# Mutating a minibinder against a Snodgrassella DUF2158 domain-containing protein

Target sequence: MNYPNGDEIRAGDILGLEGGMTGLVLCSFDSKDYLPEFDYEFWIDTCKTGIMVDTDVAGLIHYSEPNSNFKLLKRKSKNSLNTSVF

Starting binder: QPSSSYRVKFSIFLKNKKGELFSIEIFEDEETGEVKPILRDENGNEIPPEKPGDTDPEIPLAEIVKVFSGKSMSEIIEIIAKLLQ

Predicted structure:
Amino acid sequence: MNYPNGDEIRAGDILGLEGGMTGLVLCSFDSKDYLPEFDYEFWIDTCKTGIMVDTDVAGLIHYSEPNSNFKLLKRKSKNSLNTSVF
Amino acid sequence: QPSSSYRVKFSIFLKNKKGELFSIEIFEDEETGEVKPILRDENGNEIPPEKPGDTDPEIPLAEIVKVFSGKSMSEIIEIIAKLLQ
């Protein structure tokens, strides 16, 4: 599943969605790319393809098709640099 | 399931008051743009709109179907977002 510009959607991406809604990509079923806390084995038989998104206001949404409103707001870095700059 | 002219666009996963998972599958007619919601229980079985006792009693299933019929995908998401607030 890709953004409108052709870039691949990855687990950990923060999406911009319709109406100013945002969401965290938990899983891309198409690429078997998911966050460690995501229960892939539970969801794969139901969802099969697409992405699973944990949205800020609409709960858990499974998108089975690309959406022209998908926008990458932030690609979450696994490198949590809690560097205190004093 | 809808005819071959309908495609699943997205599904919203919710929990009823008993904590049981259910989903609202949103189908769109590719020719007309008409939107048709289908409710499913945690086993994937379609829930008829006239059996409200098996889902969230705050919103009857028949009202969910009526509220979402003829809406755009953006409008459906906005309605769901307001209901969860």

Every structure and binding outcome here comes from computation, not measurement.

## 1. Arg7Lys/Ser74Tyr

Relative to the incumbent (the best design so far, here the starting binder), would Arg7Lys/Ser74Tyr be expected to raise or lower binding?

Prediction: Neither, most likely. On the binder's first strand, Lys7 still touches target Glu65 but lacks arginine's salt bridge. On its second helix, the larger Tyr74 reaches target Gly19 as well as Glu18. Loss and gain may cancel, and the starting binder stays.

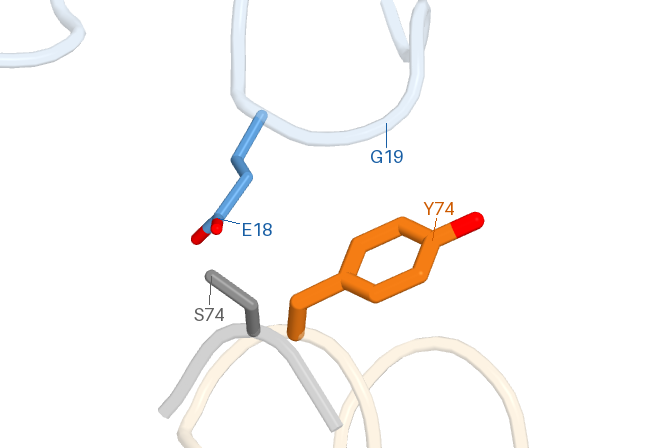
Ser74Tyr beside target Glu18 and Gly19, with the old side chain gray, the new one orange and target residues blue. In every panel, a dashed line is a polar contact in that particular model; a bond that most other predictions lack is treated as absent in the text.

## 2. Ser11Thr/Asp29Asn

How is Ser11Thr/Asp29Asn predicted to bind compared with the incumbent?

Prediction: More tightly, so both mutations carry forward. Thr11 keeps serine's backbone hydrogen bonding with target His62, and position 29, on the second strand, stays clear of the target. Threonine's preference for strands might help, but the contacts do not explain the gain.

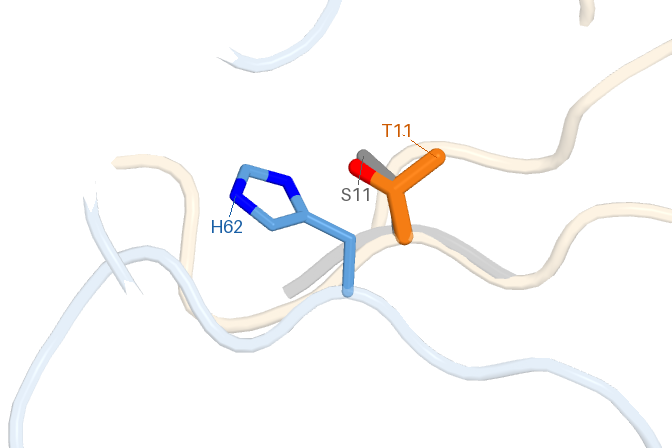
Ser11Thr beside target His62.

## 3. Ser74Ala/Ile80Arg

Does Ser74Ala/Ile80Arg weaken or strengthen the binder's modelled grip?

Prediction: It weakens it. Ala74 still meets target Glu18, while Arg80, on the same helix, keeps isoleucine's contact with target Ala58 and adds a hydrogen bond to its backbone. However, binder Phe13 loses side-chain contact with target Leu60, and binder Ala81 leaves target Val57. These nonpolar losses may outweigh the new bond.

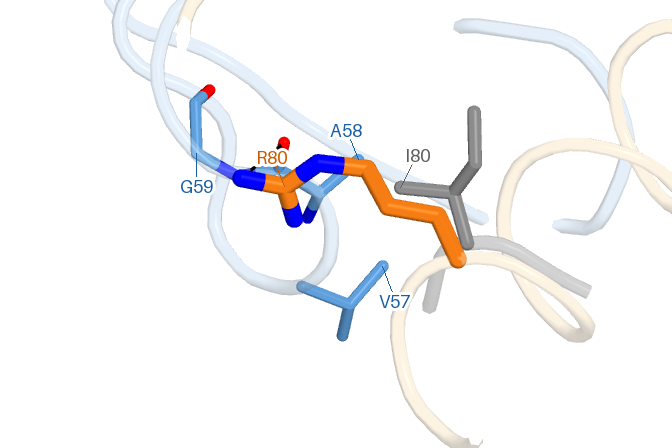
Ile80Arg beside target Val57, Ala58 and Gly59.

## 4. Ile12Lys/Ala81Phe

Would Ile12Lys/Ala81Phe be expected to raise or lower binding relative to the incumbent?

Prediction: Lower it, most likely. In the incumbent, Ile12 on the first strand rests against target Ile61, and Ala81 against target Val57. The mutant cannot be placed reliably, so its contacts are unknown. A charge beside Ile61 or a ring beside Val57 could be responsible.

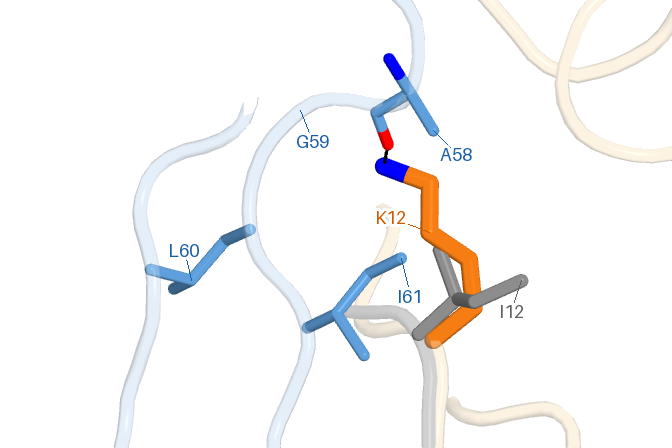
Ile12Lys beside target Ala58, Gly59, Leu60 and Ile61.

## 5. Thr11Arg/Ile80Phe

Describe the predicted binding of Thr11Arg/Ile80Phe compared with the incumbent.

Prediction: It binds about as well, and the incumbent stays. Arg11 retains the backbone pairing with target His62 and adds a hydrogen bond and side-chain contact there. Binder Ser74 gains a hydrogen bond to target Asn69, but the helix gives up contacts with target Ala58 (from position 80), Met21 and Val57. The polar gains may merely offset those losses.

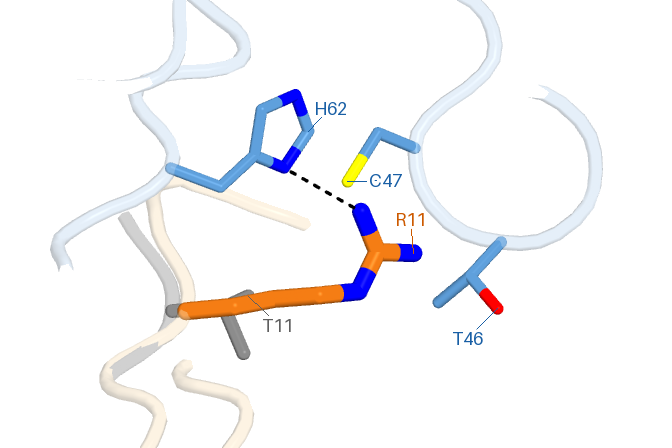
Thr11Arg beside target Thr46, Cys47 and His62.

## 6. Phe13Gln/Ala81Lys

Is Phe13Gln/Ala81Lys expected to weaken or strengthen the grip on the target?

Prediction: It weakens it greatly. The incumbent's Phe13, on the first strand, nestles among target Trp43, Thr46, Cys47, Met52, Leu60 and His62. Polar glutamine is probably a poor filler for this largely hydrophobic pocket. Lys81 also brings a charge to the position facing target Val57, however, and no dependable model of the complex emerges to separate the effects.

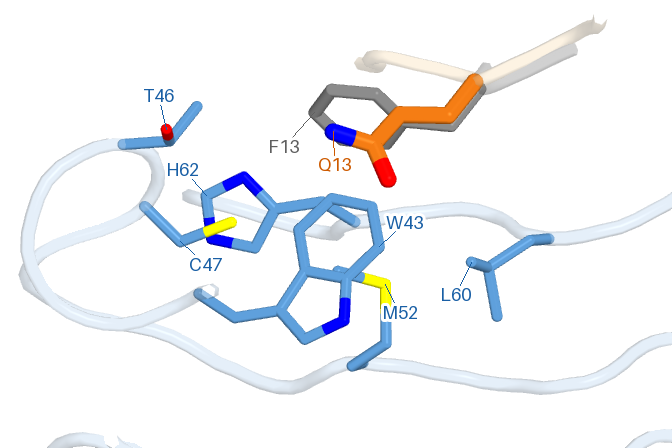
Phe13Gln laid onto the earlier design's pose, among target Trp43, Thr46, Cys47, Met52, Leu60 and His62.

## 7. Phe10Leu/Leu84Gln

Relative to the incumbent, is Phe10Leu/Leu84Gln likely to raise or lower binding?

Prediction: Neither; binding should barely change. Leu10 lies against target Ile61 and Tyr63 just as phenylalanine does, suggesting that a nonpolar side chain suffices without a ring. Near the end of the helix, Gln84 preserves leucine's contact with target Ala58.

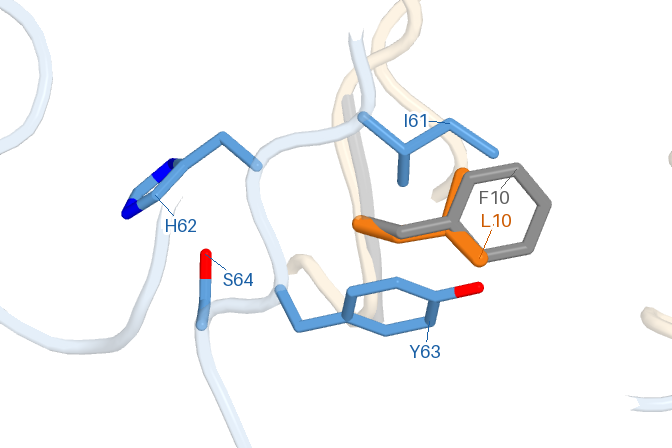
Phe10Leu beside target Ile61, His62, Tyr63 and Ser64.

## 8. Ile59Val/Ser72Thr

How does Ile59Val/Ser72Thr compare with the incumbent in modelled binding?

Prediction: It binds much the same. Both positions lie in binder loops and make no lasting contact with the target before or after. These conservative mutations probably leave the binding surface largely as it is.

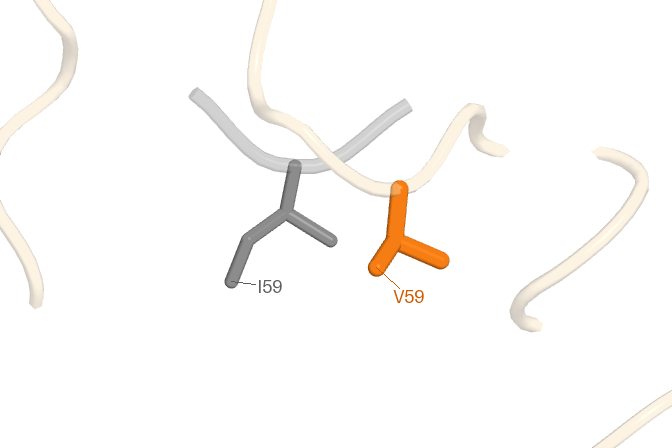
Ile59Val, with no target residue near enough to draw.

## 9. Val8Arg/Ile12Val

Does Val8Arg/Ile12Val weaken or strengthen the predicted grip?

Prediction: Neither; it is essentially unchanged. Position 8, on the first strand, hydrogen bonds to target Ser64 through its backbone, which arginine can do as well as valine. Val12 is shorter than isoleucine but remains nonpolar and still reaches target Ile61.

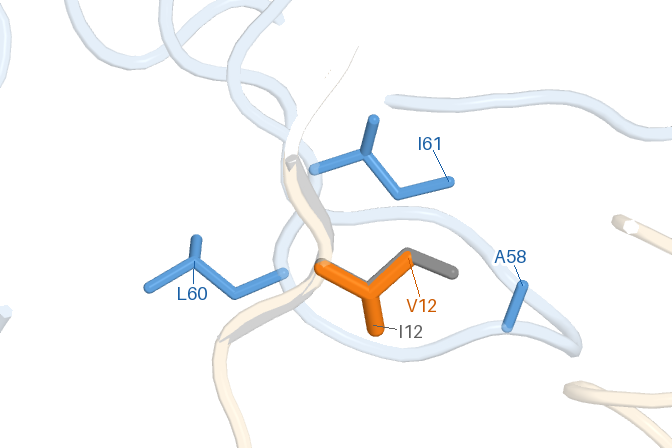
Ile12Val beside target Ala58, Leu60 and Ile61.

## 10. Lys9Glu/Ala81Glu

Would Lys9Glu/Ala81Glu be expected to raise or lower binding to the target?

Prediction: Lower it, most likely. Lys9 on the first strand forms a salt bridge with target Glu65, whereas Glu9 only grazes target Tyr63, Ser64 and Glu65. Replacing attraction with like charges is a plausible cause. Glu81 keeps contact with target Val57, though a charge against that nonpolar residue may also be costly.

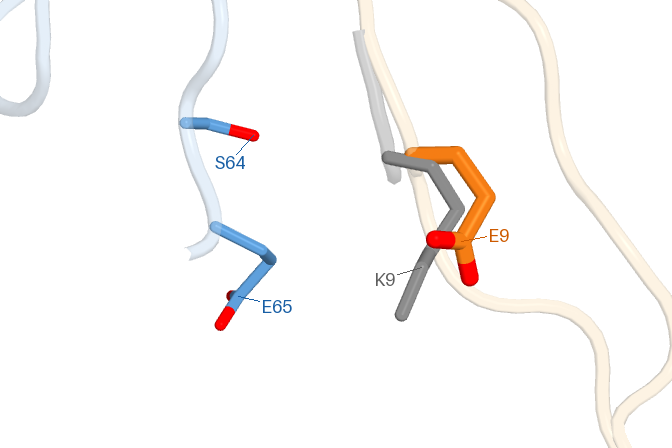
Lys9Glu beside target Ser64 and Glu65.

## 11. Lys9Glu/Ser74Asn

Describe how Lys9Glu/Ser74Asn is predicted to bind compared with the incumbent.

Prediction: More weakly. Asn74 keeps serine's contact with target Glu18, while Glu9 again forfeits the salt bridge to target Glu65. The same loss with a different partner mutation points toward the charge reversal, although Lys9Glu is not tested alone.

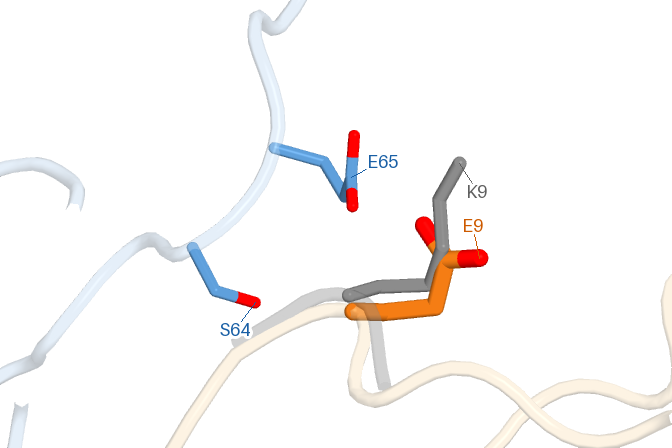
Lys9Glu beside target Ser64 and Glu65.

## 12. Val8Ala/Ile12Ala

Should Val8Ala/Ile12Ala weaken or strengthen the modelled grip?

Prediction: Neither, to any real degree. Ala8 loses the backbone hydrogen bond and only brushes target Ser64 and Glu65. Ala12 likewise has little contact with target Leu60 and Ile61. Neither original side chain seems essential, so any harm from Lys12 in mutant 4 probably reflects its charge or length more than the absence of isoleucine.

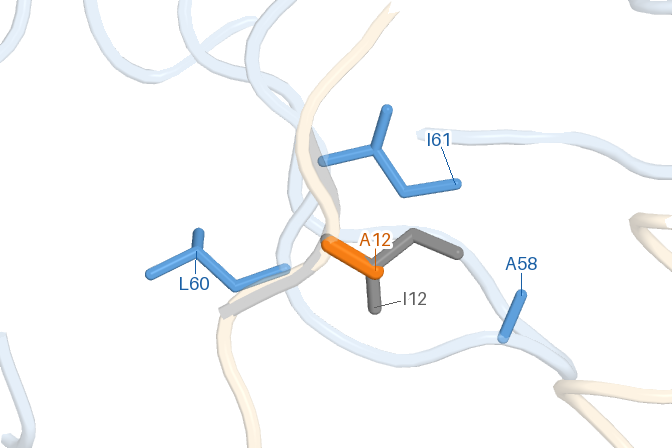
Ile12Ala beside target Ala58, Leu60 and Ile61.

## 13. Leu14Gln/Val67Glu

Relative to the incumbent, would Leu14Gln/Val67Glu be expected to raise or lower binding?

Prediction: Raise it, and by a large margin; this mutant becomes the incumbent. Leu14 on the first strand makes no regular target contact, but Gln14 hydrogen bonds to the backbone of target Ala58, something a leucine side chain cannot do. Binder Ile77 gains contact with target Ile61, and binder Ala81 replaces Leu84 against Ala58. The new bond is an appealing explanation, but Glu67 on the first helix could contribute indirectly, despite staying off the target.

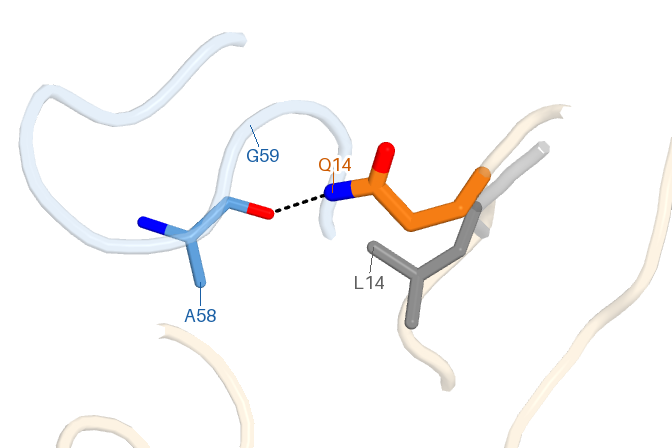
Leu14Gln beside target Ala58 and Gly59.

## 14. Gln14His/Pro37Ala

How is Gln14His/Pro37Ala expected to bind compared with the incumbent?

Prediction: More weakly. His14 loses the hydrogen bond to target Ala58, and the recently gained contacts of binder Ile77 and Ala81 disappear too. Glutamine's flexible amide may reach the backbone where a rigid ring does not. Position 37, on the third strand, remains out of contact, though removing proline could affect the fold.

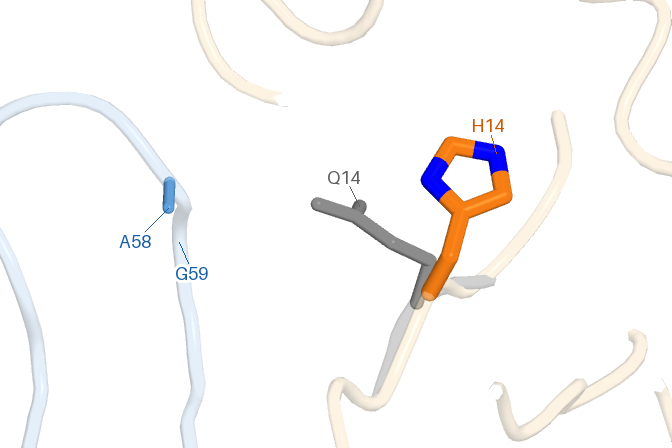
Gln14His beside target Ala58 and Gly59.

## 15. Val8Ala/Phe13Ala

Does Val8Ala/Phe13Ala weaken or strengthen the predicted grip on the target?

Prediction: It weakens it sharply. Ala13 keeps the backbone pairing with target Leu60, but its methyl group reaches only Trp43 in the target's pocket. Binder Leu21 also loses contact with Trp43. Position 8 skims target Ser64 and Glu65 either way, and alanine there is tolerated in mutant 12, so the emptied pocket is the likely cause.

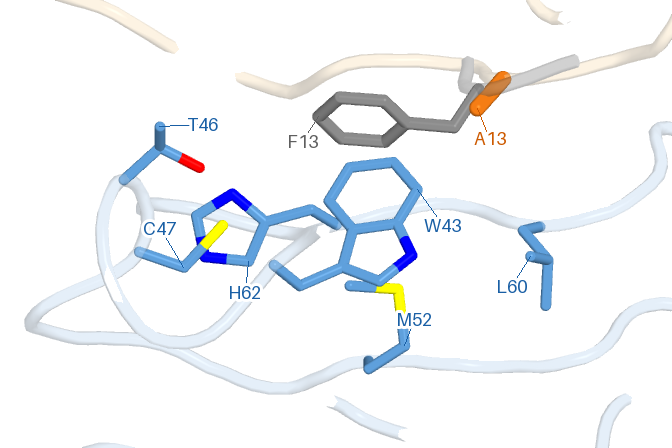
Phe13Ala among target Trp43, Thr46, Cys47, Met52, Leu60 and His62.

## 16. Glu78Leu/Ala81Phe

Is Glu78Leu/Ala81Phe likely to raise or lower binding relative to the incumbent?

Prediction: Lower it, most likely. On the second helix, Glu78 has only marginal contact with target Val57, whereas Leu78 settles against target Gly19. Phe81 touches target Val57 and Ala58, as alanine does. The contacts do not account for the decline, though Phe81 also appears in mutant 4, so its ring may fit poorly.

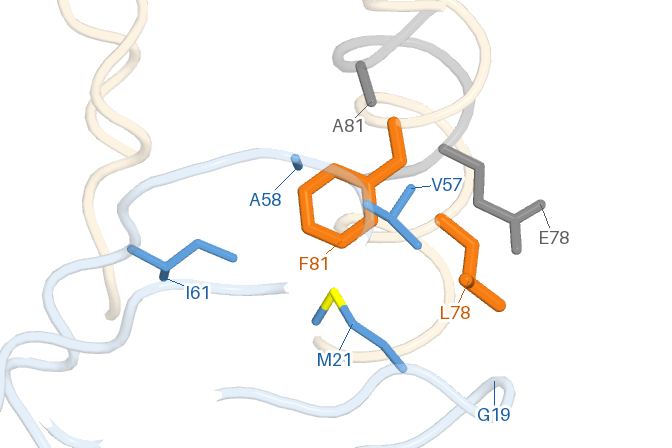
Glu78Leu and Ala81Phe beside target Gly19, Met21, Val57, Ala58 and Ile61.

## 17. Val8Leu/Leu83Arg

Describe the modelled binding of Val8Leu/Leu83Arg compared with the incumbent.

Prediction: It binds more tightly, and both mutations carry forward. Leu8, like valine, only skirts target Ser64 and Glu65, and position 83 on the second helix remains off the interface. No new contact explains the gain, which cannot be assigned to either mutation.

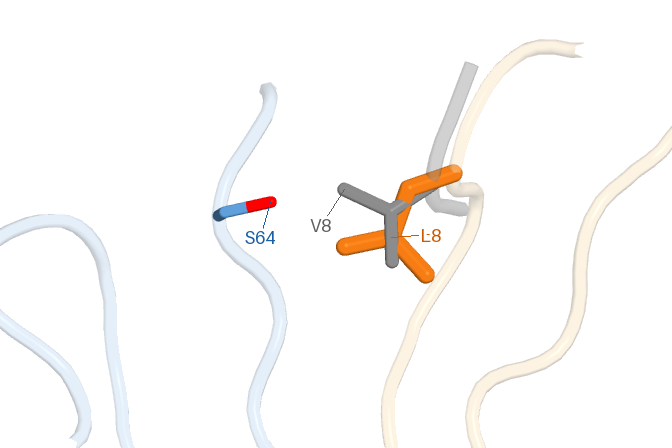
Val8Leu beside target Ser64.

## 18. Ile76Val/Ala81Lys

Is Ile76Val/Ala81Lys expected to weaken or strengthen the grip?

Prediction: Neither; the incumbent stays. Position 76 on the second helix does not engage the target. Lys81 trades alanine's contacts with target Val57 and Ala58 for Gly19 and Met21, hydrogen bonding to the Gly19 backbone. Meanwhile binder Phe13 loses touch with target Cys47 and His62. Gains and losses may balance, and a long side chain can evidently be accommodated at 81 in this setting.

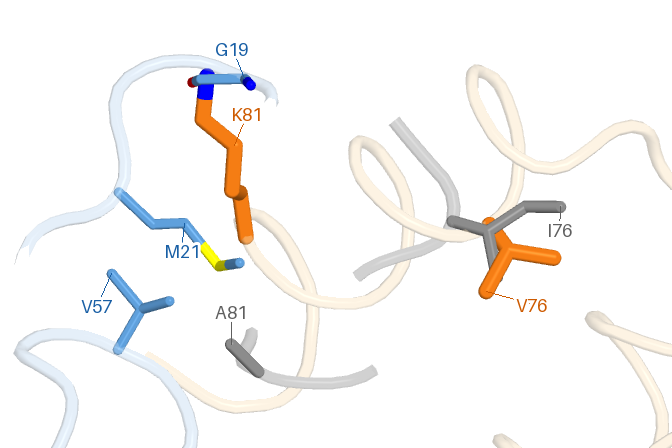
Ile76Val and Ala81Lys with target Gly19, Met21 and Val57, the old binder laid onto the new pose.

## The overall best design

Mutant 17 is the best design, carrying Val8Leu/Ser11Thr/Leu14Gln/Asp29Asn/Val67Glu/Leu83Arg. It is predicted to bind far better than the starting binder, with a confidently modelled interface.

Final binder: QPSSSYRLKFTIFQKNKKGELFSIEIFENEETGEVKPILRDENGNEIPPEKPGDTDPEIPLAEIVKEFSGKSMSEIIEIIAKRLQ

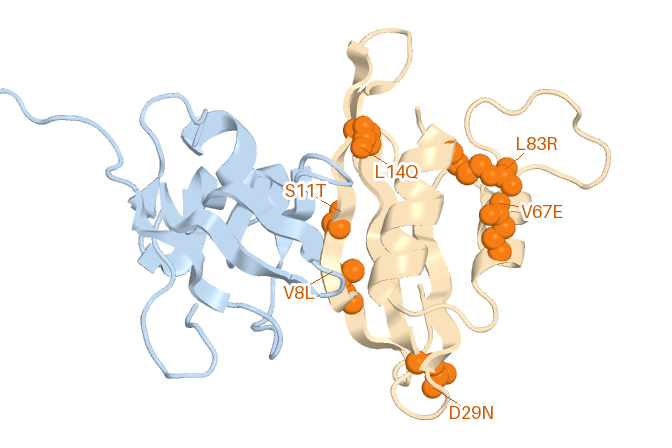
The final complex, with the target pale blue, the binder pale orange and side chains that differ from the start as orange spheres.

## What this target wants from a binder

The predictions favor a strand that pairs with the target's backbone at Leu60 and His62 and presents a large hydrophobic side chain at position 13. Phenylalanine there fills the pocket around target Trp43 and Met52, with binder Leu21 alongside against target Phe42 and Trp43. Position 14 favors glutamine, which reaches the backbone of target Ala58.

Near target Glu65, the predictions favor basic residues at binder positions 7 and 9, with Arg7 supplying the final salt bridge. Positions 10 and 12 suit nonpolar side chains against target Ile61, with latitude in size. On the helix, Ser74 meets target Glu18, while nonpolar Ile77 and Ala81 cover target Met21, Val57 and Ala58.

The predictions argue most strongly against a small or polar residue at 13. Glutamate at 9 and phenylalanine at 81 also look unfavorable, and lysine at 12 and histidine at 14 warrant caution, though each appears only alongside another mutation.